The target is a C1q domain-containing protein from Clupeoidei.

Target sequence: MMSLALEETVTSLEVRLRASEKTVEDQRGIIKELKEKQAEQAAVLKELKKEQEERRVSFSASLRELGDAGSMGPDEEESTLIYQHVITNIGGAYNPNTGVFKAPVKGVYQFTVFALGQGHGSTGTGVCLHRNGEHVVTAWSRQPSDRVSASNGTSLLLEEGDEVCVKLWPNSWVYDNDNHLTTFSGHLLFPM

Starting binder sequence: SDKPWVVDFTFYQPDFVDGKLRPNVYTYYRSEEPSEEKILKLFERAKEVANGPFLKVKVYKRN

In silico complex, binder last:
């Protein structure tokens, strides 16, 4: 009678132990799956952070240094305009000593030019955007007097090391002073 | 830069934007150091559009 009661207790404990061992094994499987998912999520997050850092390319510059006022041109020849006053230059891809933007990564970039000039009967206000020495877009206008504004912009797919600059439009002029009236700007939209 | 030479002609004239009298600069870029003949030619261009007396010229090289 006591021996039978002991056998029943031992059997009940054995059943509970096996059930607990199965639960632990199932939990170990779940933990393994969660660790794998966590590793996948960490890899995705690392890649997203890398892509975000590559997007840090943005510049804007105006033509004249602070304290200066004046025009560039008119001239029959194209001239690269050196926008000397840096408003922003995140990523350092614009060089204010040469007037050249150099793409640090392959990607799609946005560029914008704004020009102001004095009105004149035969001299316009205009600039043009160049990529690797090739004309891309022109901003040009002419009024007989008063003030003239011209602007344009474009998106460009650039390879790493491609150069973008702005040239004075032939027989035209642009003006700037401390009000930053004539500007060149660009930024990376997305790397490719 | 492909045109590292700078020629600045400064005139004292009313600013066409705000009308204030100040030094106003007319700037030209060149690929080579400009000769005296070339500087005089550029000066005549600047004079055609200037609206006041000439103050000075400066010629210098930039990168």
């Amino acid at each position: 009678m006591m021996s039978l009661a002991l056998e029943e207790t031992v059997t009940s404990l054995e059943v509970r132990l096996r059930a607990s061992e199965k639960t632990v094994e199932d939990q170990r499987g779940i933990i393994k799956e969660l660790k794998e998912k966590q590793a996948e999520q960490a890899a995705v997050l690392k890649e997203l952070k890398k892509e975000q850092e590559e997007r840090r390319v943005s510049f804007s510059a105006s033509l004249r240094e602070l304290g200066d006022a004046g025009s560039m041109g008119p001239d029959e020849e194209e001239s690269t305009l050196i926008y000397q006053h840096v408003i922003t230059n995140i990523g350092g891809a614009y060089n204010p000593n040469t007037g050249v933007f150099k793409a640090p990564v392959k990607g799609v970039y946005q560029f914008t030019v704004f020009a102001l000039g004095q009105g004149h009967g035969s001299t316009g206000t205009g600039v043009c955007l160049h990529r690797n020495g090739e004309h891309v877009v022109t901003a040009w206008s002419r009024q007989p007097s008063d003030r003239v504004s011209a602007s344009n912009g474009t998106s460009l797919l650039l390879e790493e090391g491609d150069e973008v600059c702005v040239k004075l439009w032939p027989n035209s002029w642009v003006y700037d002073n401390d009000n930053h009236l004539t500007t060149f700007s660009g930024h990376l939209l997305f790397p490719m | 830069s492909d045109k590292p030479w700078v020629v600045d002609f400064t005139f004292y004239q009313p600013d066409f934007v705000d009308g204030k009298l100040r030094p106003n600069v007319y700037t030209y870029y060149r690929s080579e150091e400009p000769s005296e003949e070339k500087i005089l030619k550029l000066f005549e261009r600047a004079k055609e559009v200037a609206n006041g007396p000439f103050l000075k010229v400066k010629v210098y090289k930039r990168n």

All structures and binding outcomes here are computational predictions, and none has been measured.

## Step 1: Thr27→Ser

Binder Thr27, in strand 2, hydrogen-bonds to target Arg64, rests against Met72 and pairs its backbone with Ser71 and Gly73. Is Thr27→Ser a gain-of-affinity substitution?

No, predicted affinity is about the same, so the starting design remains the parent, the best design so far. Serine keeps these contacts, suggesting that threonine's methyl group matters little.

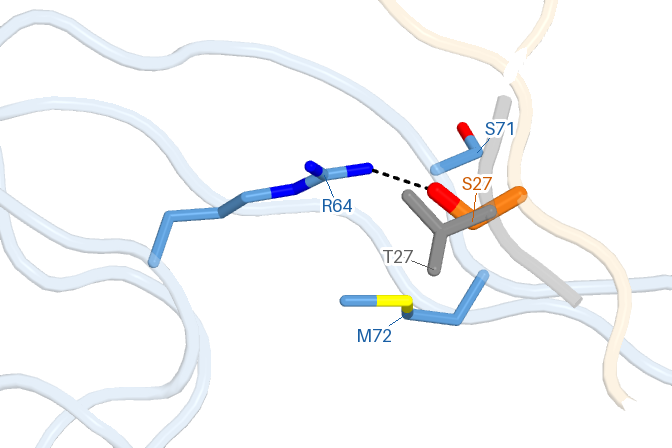
Thr27→Ser, with the old side chain gray, the new one orange, and target Arg64, Ser71 and Met72 blue. In every panel, a dashed line is a polar contact in that particular model; a bond that most other predictions lack is treated as absent in the text.

## Step 2: Ser1→Arg and Val49→Arg

Binder Ser1 grazes target Ile82 and Thr98, while Val49, in the binder's helix, touches target Trp173. Is the variant with arginine at both positions an upgrade or a downgrade?

Neither; it is a predicted sideways move, and the parent stays. Arg1 makes no lasting contact. Arg49 keeps Trp173, reaches target Pro74 and His120 and hydrogen-bonds to Thr123, without net benefit to the pair.

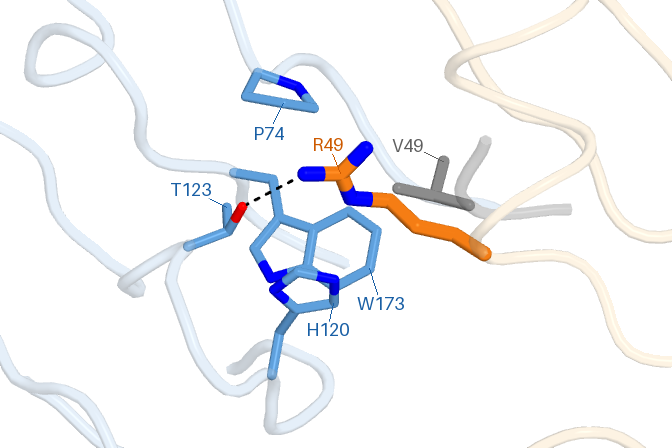
Val49→Arg beside target Pro74, His120, Thr123 and Trp173.

## Step 3: Asn24→Trp

Binder Asn24, in strand 2, only brushes target Ala69, Gly70, Ser71 and Tyr175. How does Asn24→Trp affect the thermodynamic favourability of binding?

It goes down in the prediction, and the edit is dropped. The variant cannot be placed reliably; perhaps the indole is too bulky here.

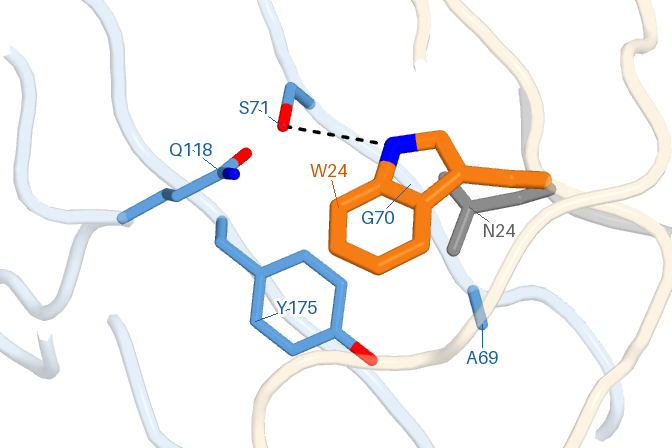
Asn24→Trp near target Ala69, Gly70, Ser71, Gln118 and Tyr175.

## Step 4: Asp15→Glu

Binder Asp15, in strand 1, hydrogen-bonds to target Tyr175. Does Asp15→Glu gain affinity?

No, it reduces predicted affinity, so aspartate stays. The bound arrangement is uncertain, but with the charge preserved, the extra length is the likely problem.

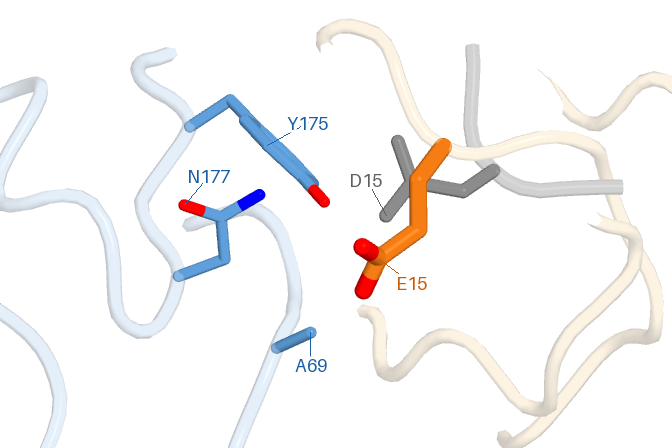
Asp15→Glu near target Ala69, Tyr175 and Asn177.

## Step 5: Phe16→Leu

Phe16, in a binder loop, nestles against target Gly117, Gln118, Arg147 and Tyr175, and its backbone hydrogen-bonds to Arg147. For binding, is Phe16→Leu an upgrade or a downgrade?

A predicted upgrade, and the new parent. Leucine keeps all these contacts except Gly117. Binder Arg22 gains target Gly67 and Ala69, while binder Val17 loses Arg147 and Tyr175. A smaller, flexible hydrophobe may fit more comfortably.

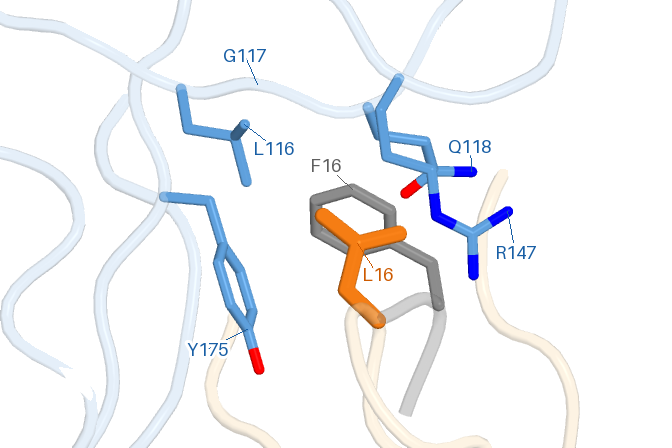
Phe16→Leu among target Leu116, Gly117, Gln118, Arg147 and Tyr175.

## Step 6: Asp15→Phe

Binder Asp15 now hydrogen-bonds to target Tyr175 and Asn177. How is the favourability of binding affected by Asp15→Phe?

It is predicted to fall sharply, and the parent stands. No dependable pose emerges, but a phenyl ring cannot replace the carboxylate's hydrogen bonds, which probably contributes.

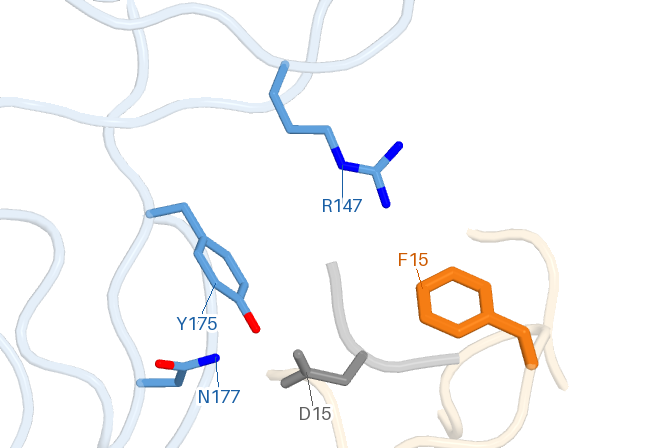
Asp15→Phe laid onto the parent's pose, beside target Arg147, Tyr175 and Asn177.

## Step 7: Asn24→Gln

Binder Asn24 lies just within reach of target Ala69, Gly70 and Tyr175. Is Asn24→Gln a gain-of-affinity substitution?

Yes, computed affinity improves, and the edit is kept. Gln24 lies against Tyr175 and hydrogen-bonds to it. Binder Arg30 gains a salt bridge to target Glu77, while binder Arg22 loses its recent contacts. The longer amide seems to supply reach without tryptophan's bulk.

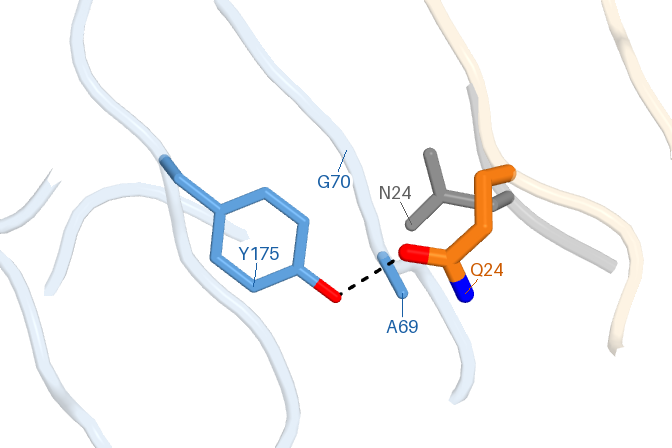
Asn24→Gln beside target Ala69, Gly70 and Tyr175.

## Step 8: Val49→Tyr

In this parent, binder Val49 touches target Pro74, His120 and Trp173. Is the Val49→Tyr variant an upgrade or a downgrade?

Neither, as modelled, so valine stays. Tyrosine keeps those neighbours and hydrogen-bonds to target Thr123. Lost packing at binder Tyr26, Tyr28 and Arg30 may offset the addition.

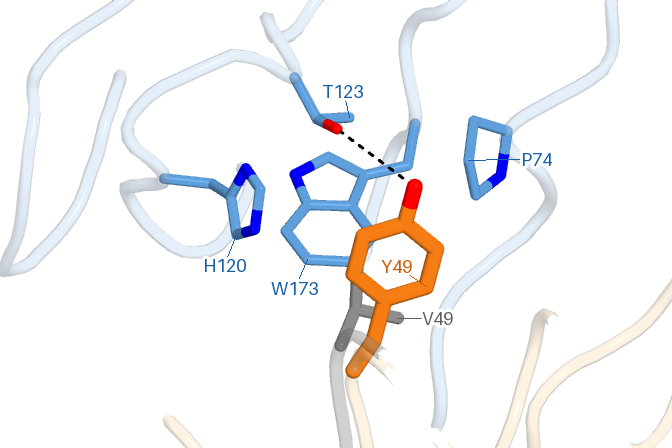
Val49→Tyr beside target Pro74, His120, Thr123 and Trp173.

## Step 9: Asn51→Lys

Asn51, in a binder loop, has no persistent target contact. What does Asn51→Lys do to the favourability of binding?

It is essentially unaffected in the prediction, and the edit is set aside. Binder Val17 regains its backbone bond to target Arg147, but lysine finds no partner, probably because it lies outside the interface.

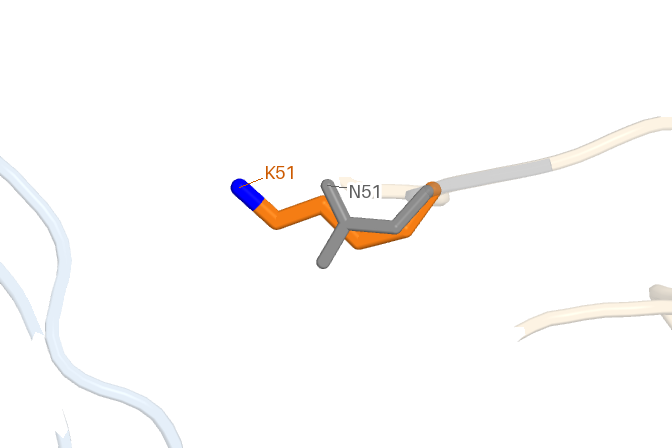
Asn51→Lys, with no target residue near enough to draw.

## Step 10: Phe9→Val

Binder Phe9, in strand 1, also makes no lasting target contact. Does Phe9→Val gain affinity?

Yes, predicted affinity improves, and Val9 joins the parent. Valine does not engage the target either, so the contacts leave this result unexplained.

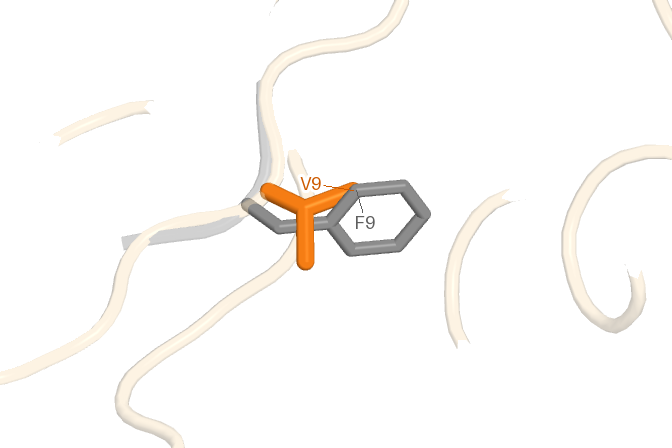
Phe9→Val, with no target residue close enough to show.

## Step 11: Val25→Ile and Val49→Phe

Binder Val25, in strand 2, pairs its backbone with target Ala69 and Ser71; binder Val49 meets target Pro74, His120 and Trp173. Are Val25→Ile and Val49→Phe together an upgrade or a downgrade?

A predicted upgrade, and both carry forward. Ile25 adds packing against target Arg64 and Asp68 and a backbone hydrogen bond to Arg64, while Phe49 keeps valine's partners. Either larger side chain might cover the surface better; this step cannot separate them.

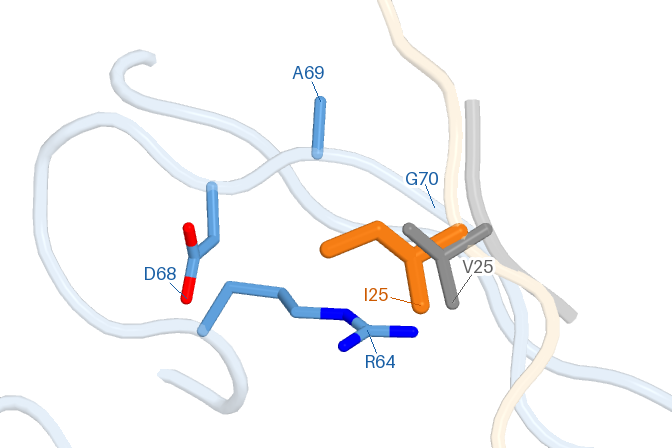
Val25→Ile beside target Arg64, Asp68, Ala69 and Gly70.

## Step 12: Ile25→Ala

Binder Ile25 touches target Arg64 and Asp68 and pairs with Ala69 and Ser71. How does Ile25→Ala affect the favourability of binding?

Computed favourability barely moves, and the parent keeps isoleucine. Alanine retains only the backbone pairing, which is apparently what matters here. This hints that Phe49 drove the previous gain, without proving it.

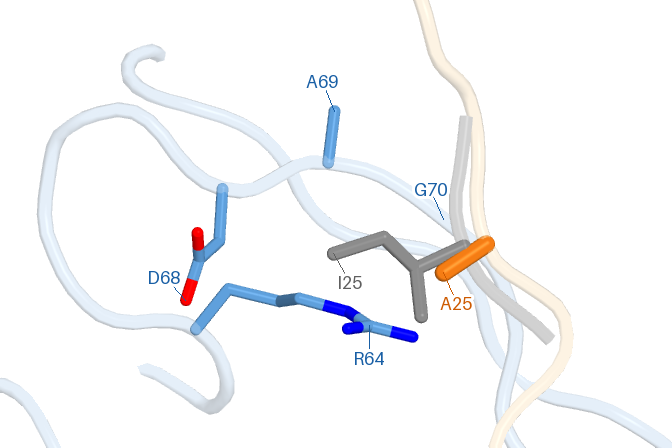
Ile25→Ala beside target Arg64, Asp68, Ala69 and Gly70.

## Step 13: Tyr28→Asn

Binder Tyr28, in strand 2, skims target Pro74 and Asp75. Is Tyr28→Asn a gain-of-affinity substitution?

No, modelled affinity is about unchanged, so tyrosine stays. Asparagine hydrogen-bonds to Asp75 and the Pro74 backbone. These bonds may merely replace bonds to water, and binder Leu16, Tyr29 and Arg30 lose some packing.

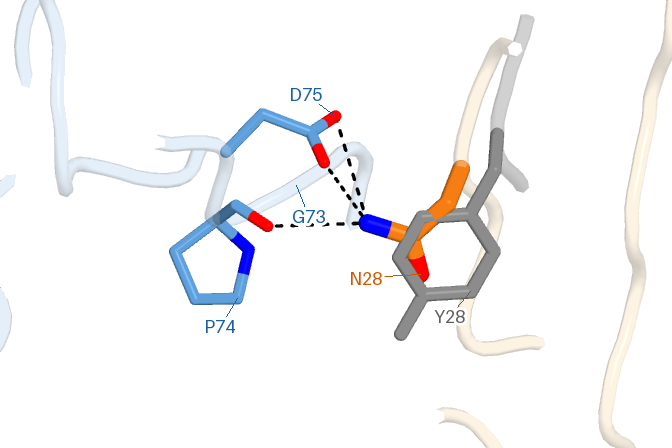
Tyr28→Asn beside target Gly73, Pro74 and Asp75.

## Step 14: Ile25→Tyr and Thr27→Lys

Binder Ile25 leans on target Arg64 and Asp68; binder Thr27 hydrogen-bonds to Arg64 and touches target Met72. Is combining Ile25→Tyr with Thr27→Lys an upgrade or a downgrade?

A large predicted downgrade, and neither is kept. Tyr25 lies along target Asp68 to Ser71, and Lys27 forms salt bridges with target Glu65 and Asp68. Both positions lose Arg64, and position 27 loses Met72. Those losses may outweigh the bridges, though neither edit can be blamed alone.

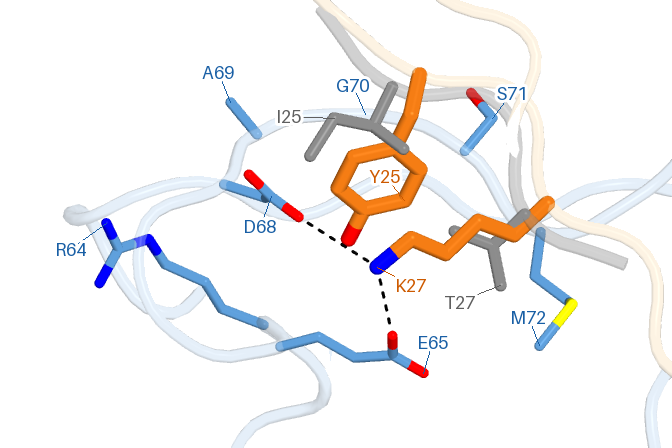
Ile25→Tyr and Thr27→Lys near target Arg64, Glu65 and Asp68 through Met72.

## Step 15: Phe49→Leu

Binder Phe49 sits against target Pro74, His120 and Trp173. How is the favourability of binding affected by Phe49→Leu?

It is predicted to go down, so phenylalanine stays. Leucine touches only Trp173, and binder Arg30 loses its salt bridge to target Glu77. A phenyl ring probably spans this patch better, although tyrosine's earlier tie with valine suggests that a ring alone is not enough.

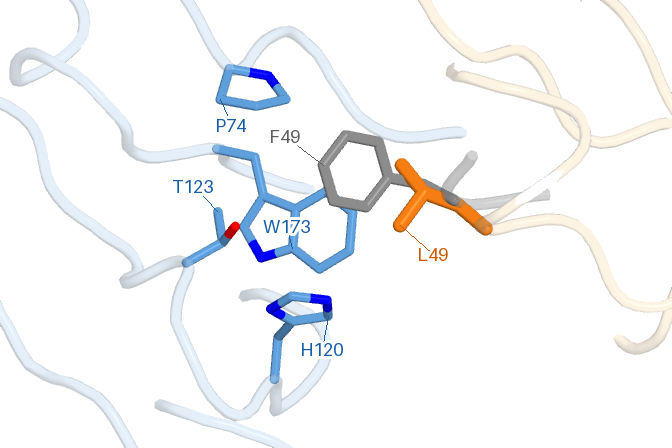
Phe49→Leu beside target Pro74, His120, Thr123 and Trp173.

## Step 16: Thr27→Glu

Binder Thr27 hydrogen-bonds to target Arg64, pairs with Ser71 and touches Met72. Does Thr27→Glu gain affinity?

No, it greatly reduces predicted affinity, and the parent stands. Glutamate forms a salt bridge with Arg64 and keeps Met72, while binder Arg62 loses its bond to target Asn97. These contacts hardly explain so large a drop. Since serine is tolerated, the site may prefer a small, neutral side chain.

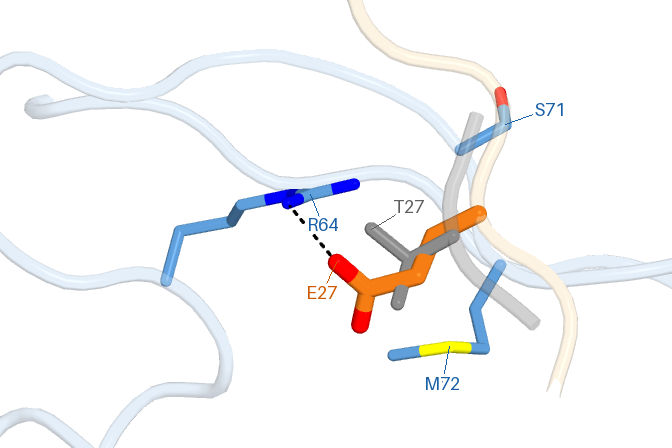
Thr27→Glu beside target Arg64, Ser71 and Met72.

## Step 17: Asp15→Arg

Binder Asp15 still hydrogen-bonds to target Tyr175 and Asn177. Is the Asp15→Arg variant an upgrade or a downgrade?

A large predicted downgrade, so aspartate stays. Arginine finds no stable partner, and neighbouring binder Leu16 loses target Gly117, Gln118 and its backbone bond to Arg147. The short carboxylate probably helps seat this loop.

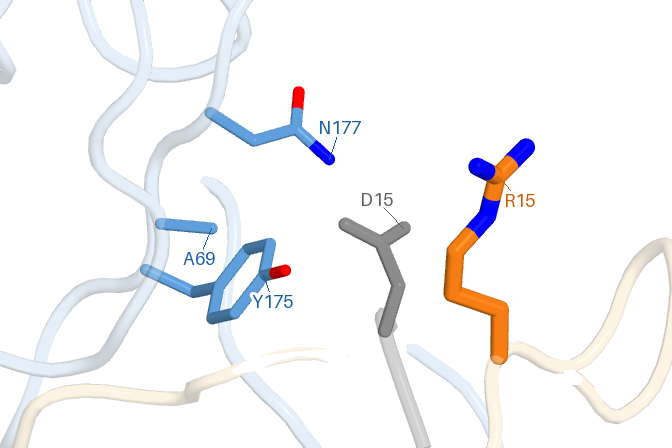
Asp15→Arg near target Ala69, Tyr175 and Asn177.

## What the predictions favour

The best design carries Phe9→Val, Phe16→Leu, Asn24→Gln, Val25→Ile and Val49→Phe. It is predicted to bind far better than the start, with a confidently modelled interface.

Final binder sequence: SDKPWVVDVTFYQPDLVDGKLRPQIYTYYRSEEPSEEKILKLFERAKEFANGPFLKVKVYKRN

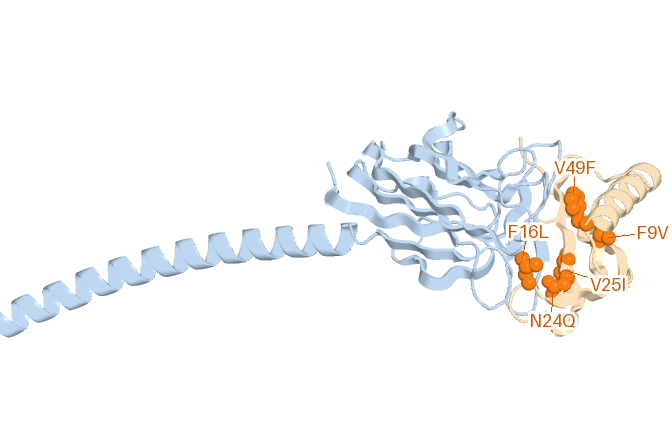
The final complex, with the target pale blue, the binder pale orange and the changed side chains as orange spheres.

The predictions favour a binder whose strand 2 pairs with the backbone of target Ala69 and Ser71, supported by salt bridges from binder Lys3, Arg30 and Arg45 to the target's acidic Asp75 and Glu77. Along that strand, position 27 suits a small hydroxyl side chain, while position 25 accepts isoleucine or alanine.

Around target Tyr175, they favour a short acid at binder position 15, leucine at 16 and glutamine's longer amide at 24. Phenylalanine at binder position 49 appears to suit the target's Pro74, His120 and Trp173 patch, and valine at binder position 9 helps for reasons the contacts do not reveal.

They disfavour replacing binder Asp15, tryptophan at 24, leucine in place of Phe49, and glutamate or possibly lysine at 27, even though both form new salt bridges.